# Nanobody variants against Rossellomorea acetaldehyde dehydrogenase

The target was acetaldehyde dehydrogenase from Rossellomorea.

Target sequence: MSVSATDAAVGVIKRLREKHGPLLFHQSGGCCDGSAPICLEEGDLLIGDGDVLVGTVSQTPFYMSREQFEYWKAFDILLDVKEGRGGMFSLESAIGVRFVTTSSLKK

Starting nanobody: QLQLVESGGGLVQAGGSMRLSCAASGSIDGLGMGWHRQAPGKQRELVAAIWRRYTNYDDSVKGRFTISRDNTKNTVYLQMNSLKVEDTAVYYCARYDYLTDEADYWGQGTQVTVSS

Predicted complex (target, then binder):
């Protein structure tokens, strides 16, 4: 499994990092596709043995819960951003965008 | 089982203020908490939510309503100022999984009626 980001997502990450400092992403959806990752200030979510570092995008670590990683480990993840309202507690919501992920089977 | 009990609702004149309380039967420390409302014939809608230092407000209440919490009392508050007739609804307290934005516990609701 790998994670990459579109240029649009990178731009939003850089803007959020300028305002908030170091960030993290965490994807902890249910069993269904379409859960968006949450974007928080680094340190606001404790990362432990139940979490997997999937990769780094624009200097920002992207985590999943171990349960989610086991479910999705056969896929590659693309982080993008769209207009709309992000997650209730996600930093990008305040600037009128939302992070989204799409998945594809890895080769 | 976590139980959520709302209080503080009632009748208030437009322009007035009211504070709702949501008492939890167990610890709410580390949990997302929030308020929804449902007017007659409408779907339940988010009013405000809080987790740690993060807050989220519906645009219709931003600047007028304030959510807060006291983890030592396992209580969440909604301070409502400059009330409008369109704020009339049943207000529900909810607990969230902060990572999924899904409410997993709901209170019974408290009626807020704003008269002109």
């Amino acid at each position: 499994m790998s994670v990459s980001a579109t240029d649009a997502a990178v731009g939003v990450i850089k803007r959020l990092r300028e305002k908030h400092g170091p960030l993290l992403f965490h994807q902890s959806g249910g069993c269904c596709d379409g859960s968006a990752p949450i974007c928080l200030e680094e340190g606001d979510l404790l990362i432990g043995d139940g979490d997997v570092l999937v990769g780094t995008v624009s200097q920002t670590p992207f985590y999943m819960s171990r349960e989610q990683f086991e479910y999705w480990k056969a896929f590659d993840i693309l982080l993008d951003v769209k207009e709309g309202r992000g997650g209730m507690f996600s930093l990008e919501s305040a600037i009128g965008v939302r992070f989204v992920t799409t998945s594809s089977l890895k080769k | 089982q976590l139980q959520l009990v709302e209080s503080g609702g009632g009748l208030v004149q437009a322009g007035g203020s009211m504070r709702l309380s949501c008492a939890a039967s167990g610890s709410i420390d580390g949990l997302g908490m929030g308020w929804h409302r449902q007017a007659p014939g409408k779907q339940r809608e988010l009013v405000a939510a809080i987790w740690r230092r993060y807050t989220n407000y519906d645009d219709s209440v931003k600047g007028r309503f304030t959510i807060s919490r006291d983890n030592t009392k396992n209580t969440v508050y909604l301070q409502m100022n400059s009330l409008k007739v369109e704020d009339t609804a049943v207000y529900y307290c909810a607990r969230y999984d902060y990572l999924t934005d899904e409410a997993d516990y709901w209170g019974q609701g408290t009626q807020v009626t704003v008269s002109s």

All structures and binding outcomes here were computed by a prediction model, and none was measured.

## The polar contacts of CDR2

What Y to F at position 54 of the binder (numbered sequentially) did was reduce predicted binding. In the starting design, the initial reference, this CDR2 tyrosine lay against target L40, D44 and L91 and hydrogen-bonded to D44 and the E41 backbone. The variant could not be placed reliably, perhaps because phenylalanine lacks the hydroxyl for such bonds.

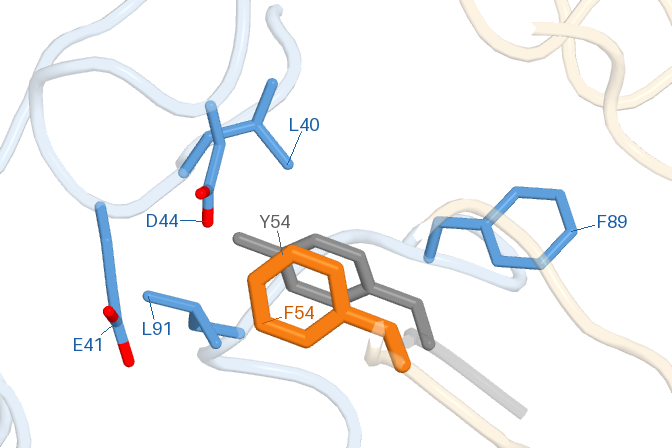
Y to F at position 54 near target L40, E41, D44, F89 and L91, with the old side chain gray, the new one orange and target residues blue. Here and below, any dashes link polar atoms that lie close in one sampled model; the text goes by what most predictions agree on, which may be fewer bonds.

With Y to F at position 54 plus L to M at position 99, modelled recognition of the target was poorer than in the reference. Binder L99, in CDR3, had touched target I38. The pose was again uncertain, so the flexible methionine evidently did not make up for the missing hydroxyl.

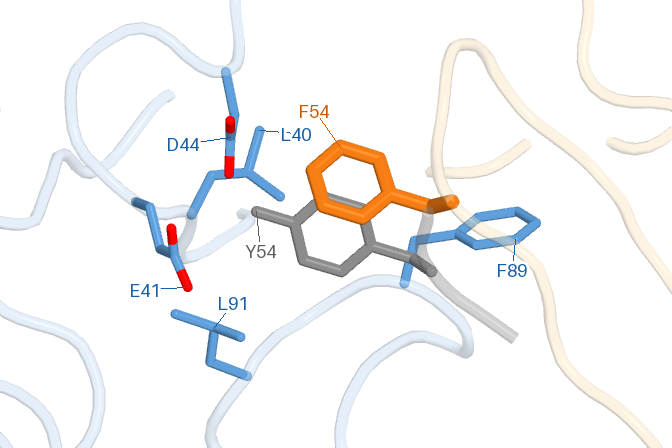
Y to F at position 54 in the double variant, near target L40, E41 and D44.

The predicted outcome of R to G at position 52 was a loss of binding. The arginine had rested on target D44 and hydrogen-bonded to its backbone. Glycine removes the side chain and loosens the loop, and either could explain why no dependable pose emerged.

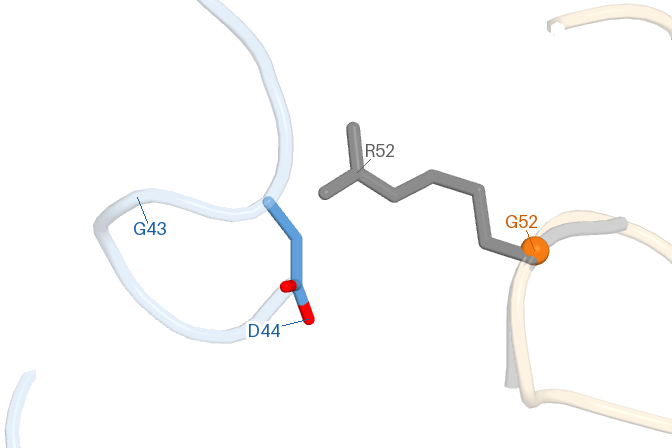
R to G at position 52, overlaid on the reference pose beside target G43 and D44.

According to the model, N to M at position 56 likely diminished binding. The asparagine had hydrogen-bonded to target R85 and the M88 backbone while packing against M88. The variant's placement was unclear, but a greasy thioether is presumably a poor substitute for an amide facing backbone atoms.

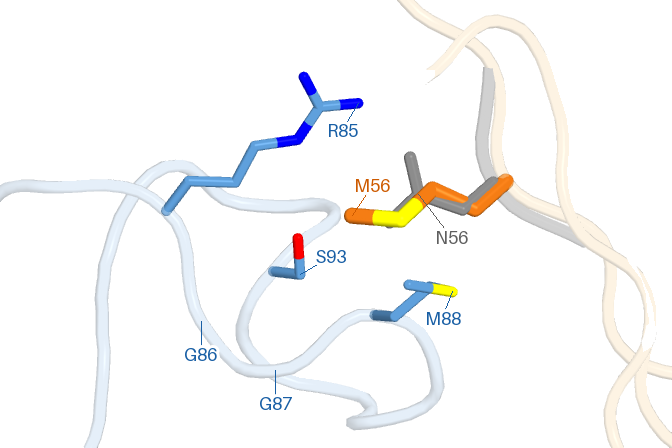
N to M at position 56, overlaid on the reference pose near target R85, G87 and M88.

Y to W at position 54 lowered predicted binding and left the pose unresolved. Tryptophan is aromatic and can donate a hydrogen bond, but its wider ring probably could not reproduce tyrosine's geometry at target E41 and D44.

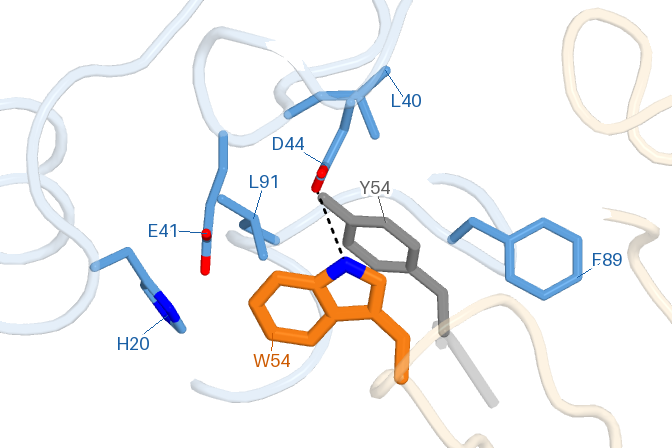
Y to W at position 54, with target L40, E41, D44 and L91.

In the variant with Y to N at position 54, computed recognition was poorer than in the reference, with no trustworthy pose. Asparagine is polar, but it seemed too short to cover target L40 and L91 and also reach the tyrosine's hydrogen-bond partners.

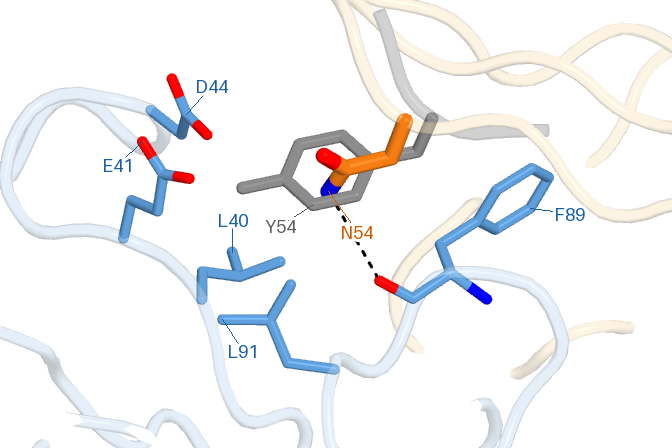
Y to N at position 54, with target L40, E41, D44 and L91.

## CDR3 and the target loop around M88 and F89

The outcome of D to I at position 101 was no real change in predicted binding. The aspartate had contacted target G87 and M88 and hydrogen-bonded to the M88 backbone. Isoleucine kept only the M88 packing, and binder L99 lost target I38, suggesting that the lost contacts were dispensable or offset by the hydrophobic side chain.

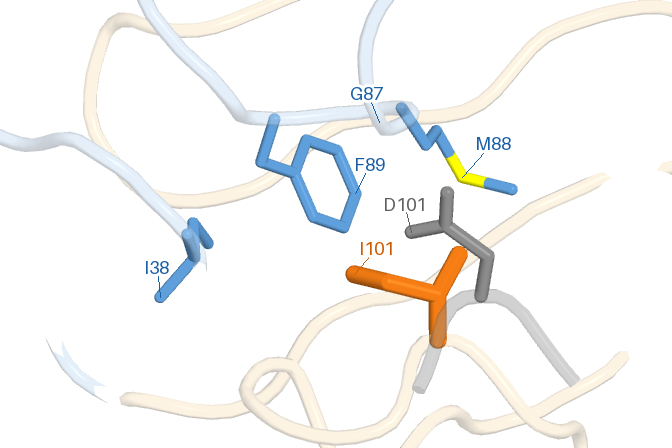
D to I at position 101, with target I38, G87, M88 and F89.

By the model's account, D to S at position 101 likely had no effect on binding. Serine retained both the packing and the backbone hydrogen bond at target M88, and binder Y96 picked up target F89. The negative charge appeared unnecessary, and the starting design remained the reference.

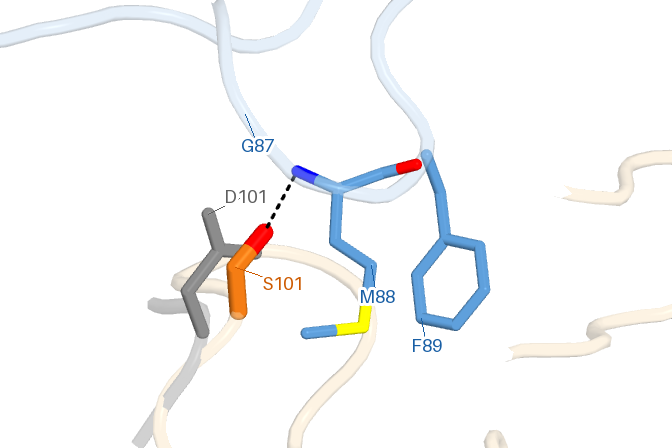
D to S at position 101, with target G87, M88 and F89.

What Y to V at position 98 did was boost predicted binding, and this variant became the reference. Tyrosine had touched target L45 and F89, whereas valine touched only F89. Binder W51 gained target D44 and binder Y96 gained target F89, while binder L99 left target I38. A compact hydrophobic residue may have let its neighbours settle more comfortably.

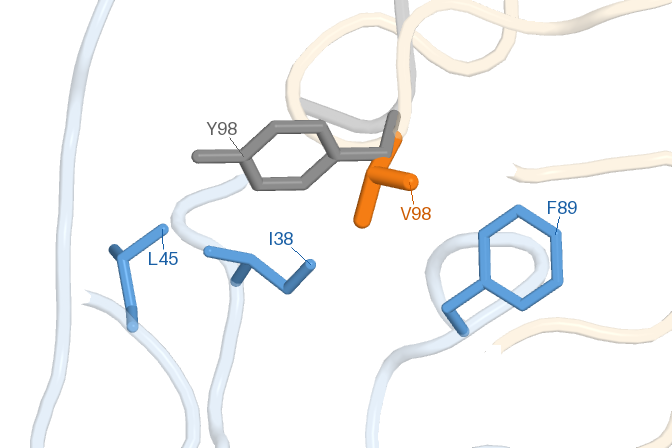
Y to V at position 98, with target I38, L45 and F89.

## CDR2 and neighbouring CDR1

With Y to F at position 57, modelled recognition about equalled that of the reference, and the replacement was not kept. Both residues hydrogen-bonded to target R85 through their own backbone, an interaction that needs no hydroxyl.

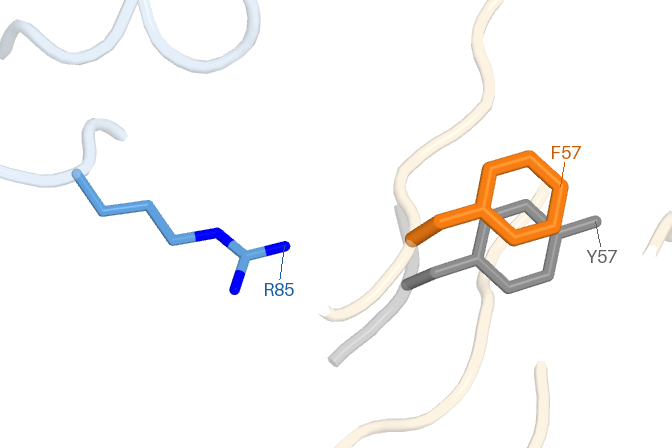
Y to F at position 57, beside target R85.

The computed outcome of G to W at position 32 with Y to L at position 54 was a large loss of binding. The CDR1 glycine had only grazed target F89, and the variant had no reliable pose. Tryptophan may have crowded that spot, and leucine cannot supply tyrosine's side-chain hydrogen bonds, but this step did not separate the two effects.

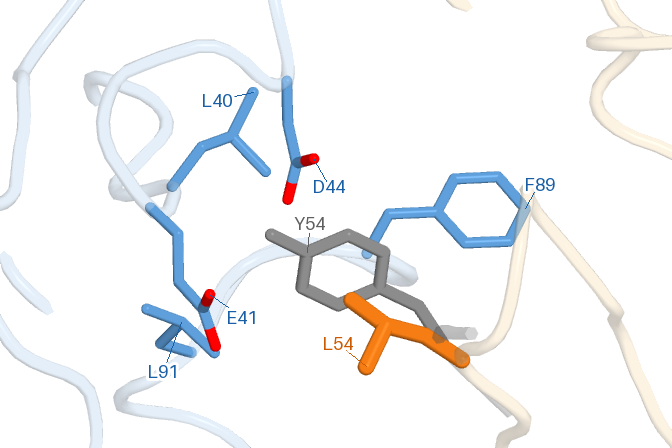
Y to L at position 54, overlaid on the reference pose near target L40, E41 and D44.

From what the model said, G to A at position 32 with R to K at position 53 likely enhanced binding. Alanine made proper contact with target F89, although binder Y96 lost its own. Lysine preserved arginine's salt bridges to target E41 and D44. The added methyl may have filled a small gap, but neither replacement was tested alone. Both passed into the reference.

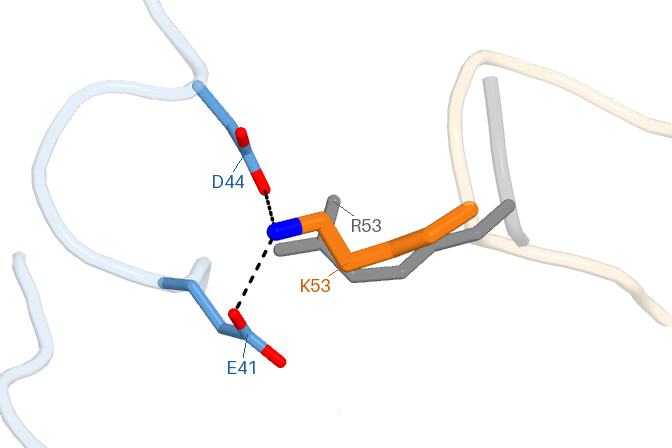
R to K at position 53, with target E41 and D44.

## The binder surface facing target M88 and F89

A to E at position 49 together with Y to L at position 96 sharply reduced predicted binding. Glutamate still lay against target M88 and F89, as the CDR2 alanine had, which put a charge on a hydrophobic patch. In CDR3, leucine lost the tyrosine's steady contact with target M88, and binder D101 slipped off target G87. Either replacement could have been costly.

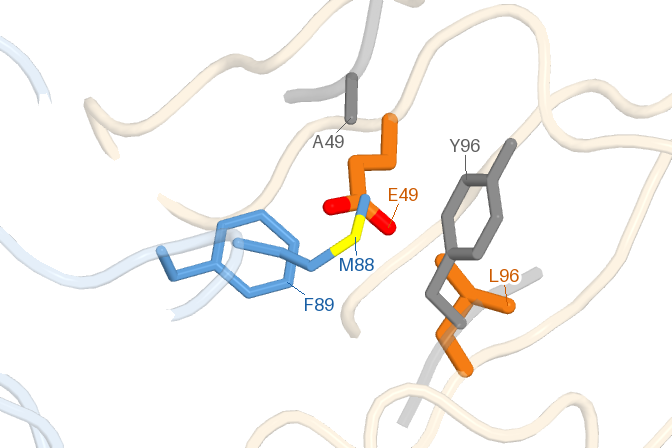
A to E at position 49 and Y to L at position 96, with target M88 and F89.

In the variant with A to R at position 32 and D to T at position 101, predicted recognition was far poorer than in the reference. Arginine still touched target F89, which binder Y96 regained, while threonine kept only the packing on target M88. Since position 101 had tolerated isoleucine and serine, the long, charged arginine was the likelier cause, though it was not isolated.

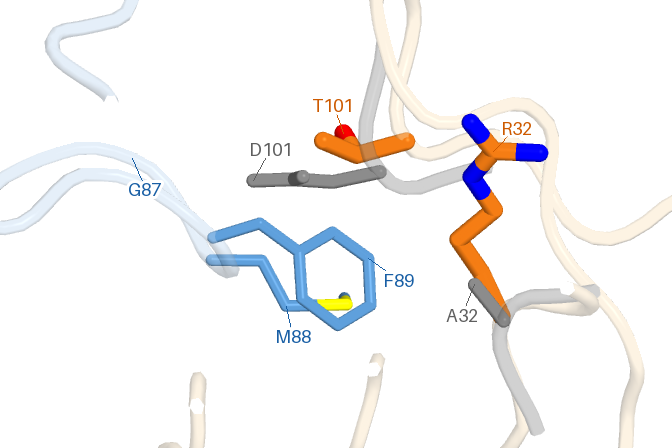
A to R at position 32 and D to T at position 101, with target G87, M88 and F89.

The outcome of Y to I at position 96 was essentially unchanged binding in the model, so the reference kept its tyrosine. Isoleucine also leaned on target M88, suggesting that hydrophobic contact sufficed without a ring. That cast more suspicion on the earlier glutamate at position 49, without clearing the leucine paired with it.

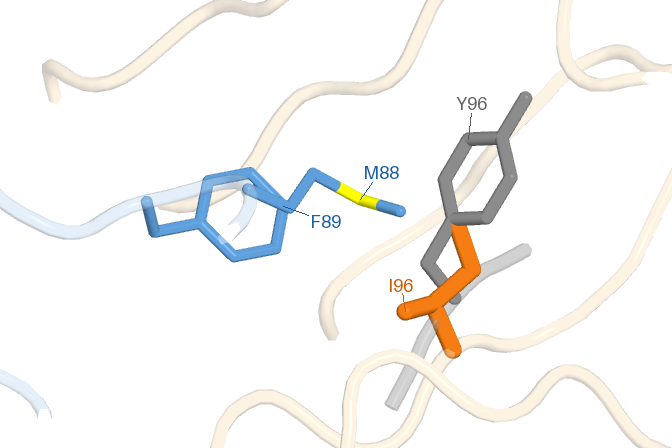
Y to I at position 96, with target M88 and F89.

According to the model, W to L at position 51 likely diminished binding a great deal. This CDR2 tryptophan had spanned target L40, D44 and F89, but leucine reached only F89. Among other shifts, binder K53 lost its salt bridge to target D44 and binder A49 lost target M88. New contacts from binder Y54 to target E41 and binder V98 to target I38 apparently did not compensate.

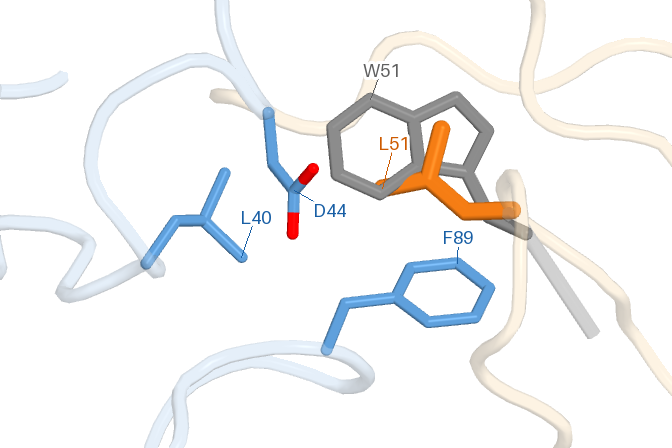
W to L at position 51, with target L40, D44 and F89.

What A to W at position 32 and N to W at position 56 did together was cut predicted binding severely, leaving no credible pose. The alanine had sat on target F89, and the asparagine had bonded to the target's M88 backbone. Two bulky rings probably overfilled the space along this loop, though their separate shares were unknown.

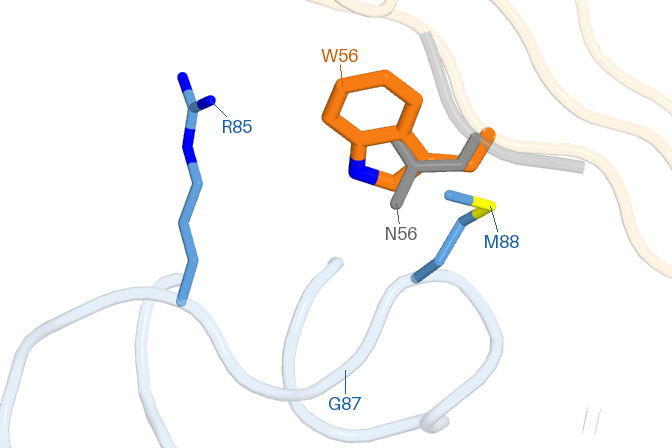
N to W at position 56, overlaid on the reference pose near target R85, G87 and M88.

With W to M at position 51, modelled recognition was much poorer than in the reference. Like leucine, methionine held on to target F89 and gave up L40 and D44, so hydrophobic character alone seemed insufficient.

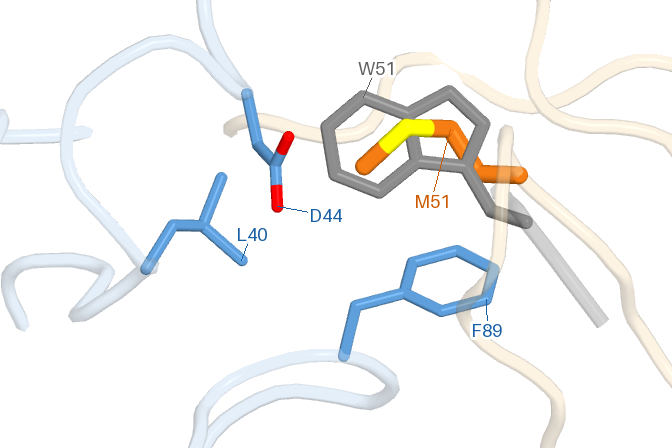
W to M at position 51, with target L40, D44 and F89.

The predicted outcome of W to F at position 51 was a gain in binding, and the replacement was kept. Phenylalanine also touched only target F89, so its contact partners did not explain its advantage. All four residues tried here fit the idea that the site preferred a flat aromatic ring, with the smaller ring sitting better.

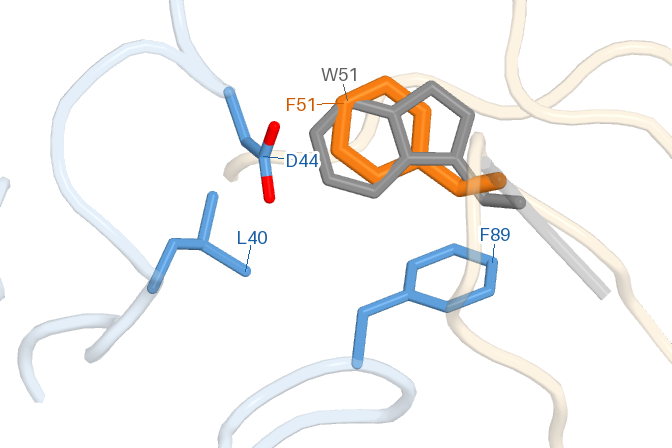
W to F at position 51, with target L40, D44 and F89.

## The whole interface

The best design combined G to A at position 32, W to F at position 51, R to K at position 53 and Y to V at position 98. Its predicted binding was far better than that of the starting design, and its interface was modelled with moderate confidence.

Final nanobody: QLQLVESGGGLVQAGGSMRLSCAASGSIDGLAMGWHRQAPGKQRELVAAIFRKYTNYDDSVKGRFTISRDNTKNTVYLQMNSLKVEDTAVYYCARYDVLTDEADYWGQGTQVTVSS

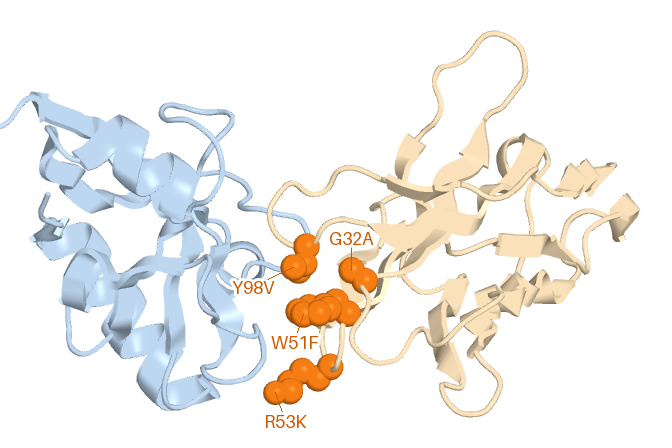
The final complex, with the target pale blue, the binder pale orange and side chains that differ from the start as orange spheres.

The predictions favored a binder that served two patches. At target E41 and D44, they favored arginine at binder position 52, a positive charge at 53 and tyrosine at 54, whose ring also covered target L40 and L91. Every variant lacking that tyrosine fared worse.

Around target M88 and F89, they favored snug hydrophobic packing: an aromatic ring at binder position 51, preferably phenylalanine, and valine at 98, with asparagine at 56 bonding to the target backbone. Alanine suited positions 32 and 49, although that evidence came only from paired replacements. Positions 57, 96 and 101 tolerated some change. The predictions argued against leucine or methionine at 51, glycine at 52 and methionine at 56, and more tentatively against bulk at 32 or charge at 49.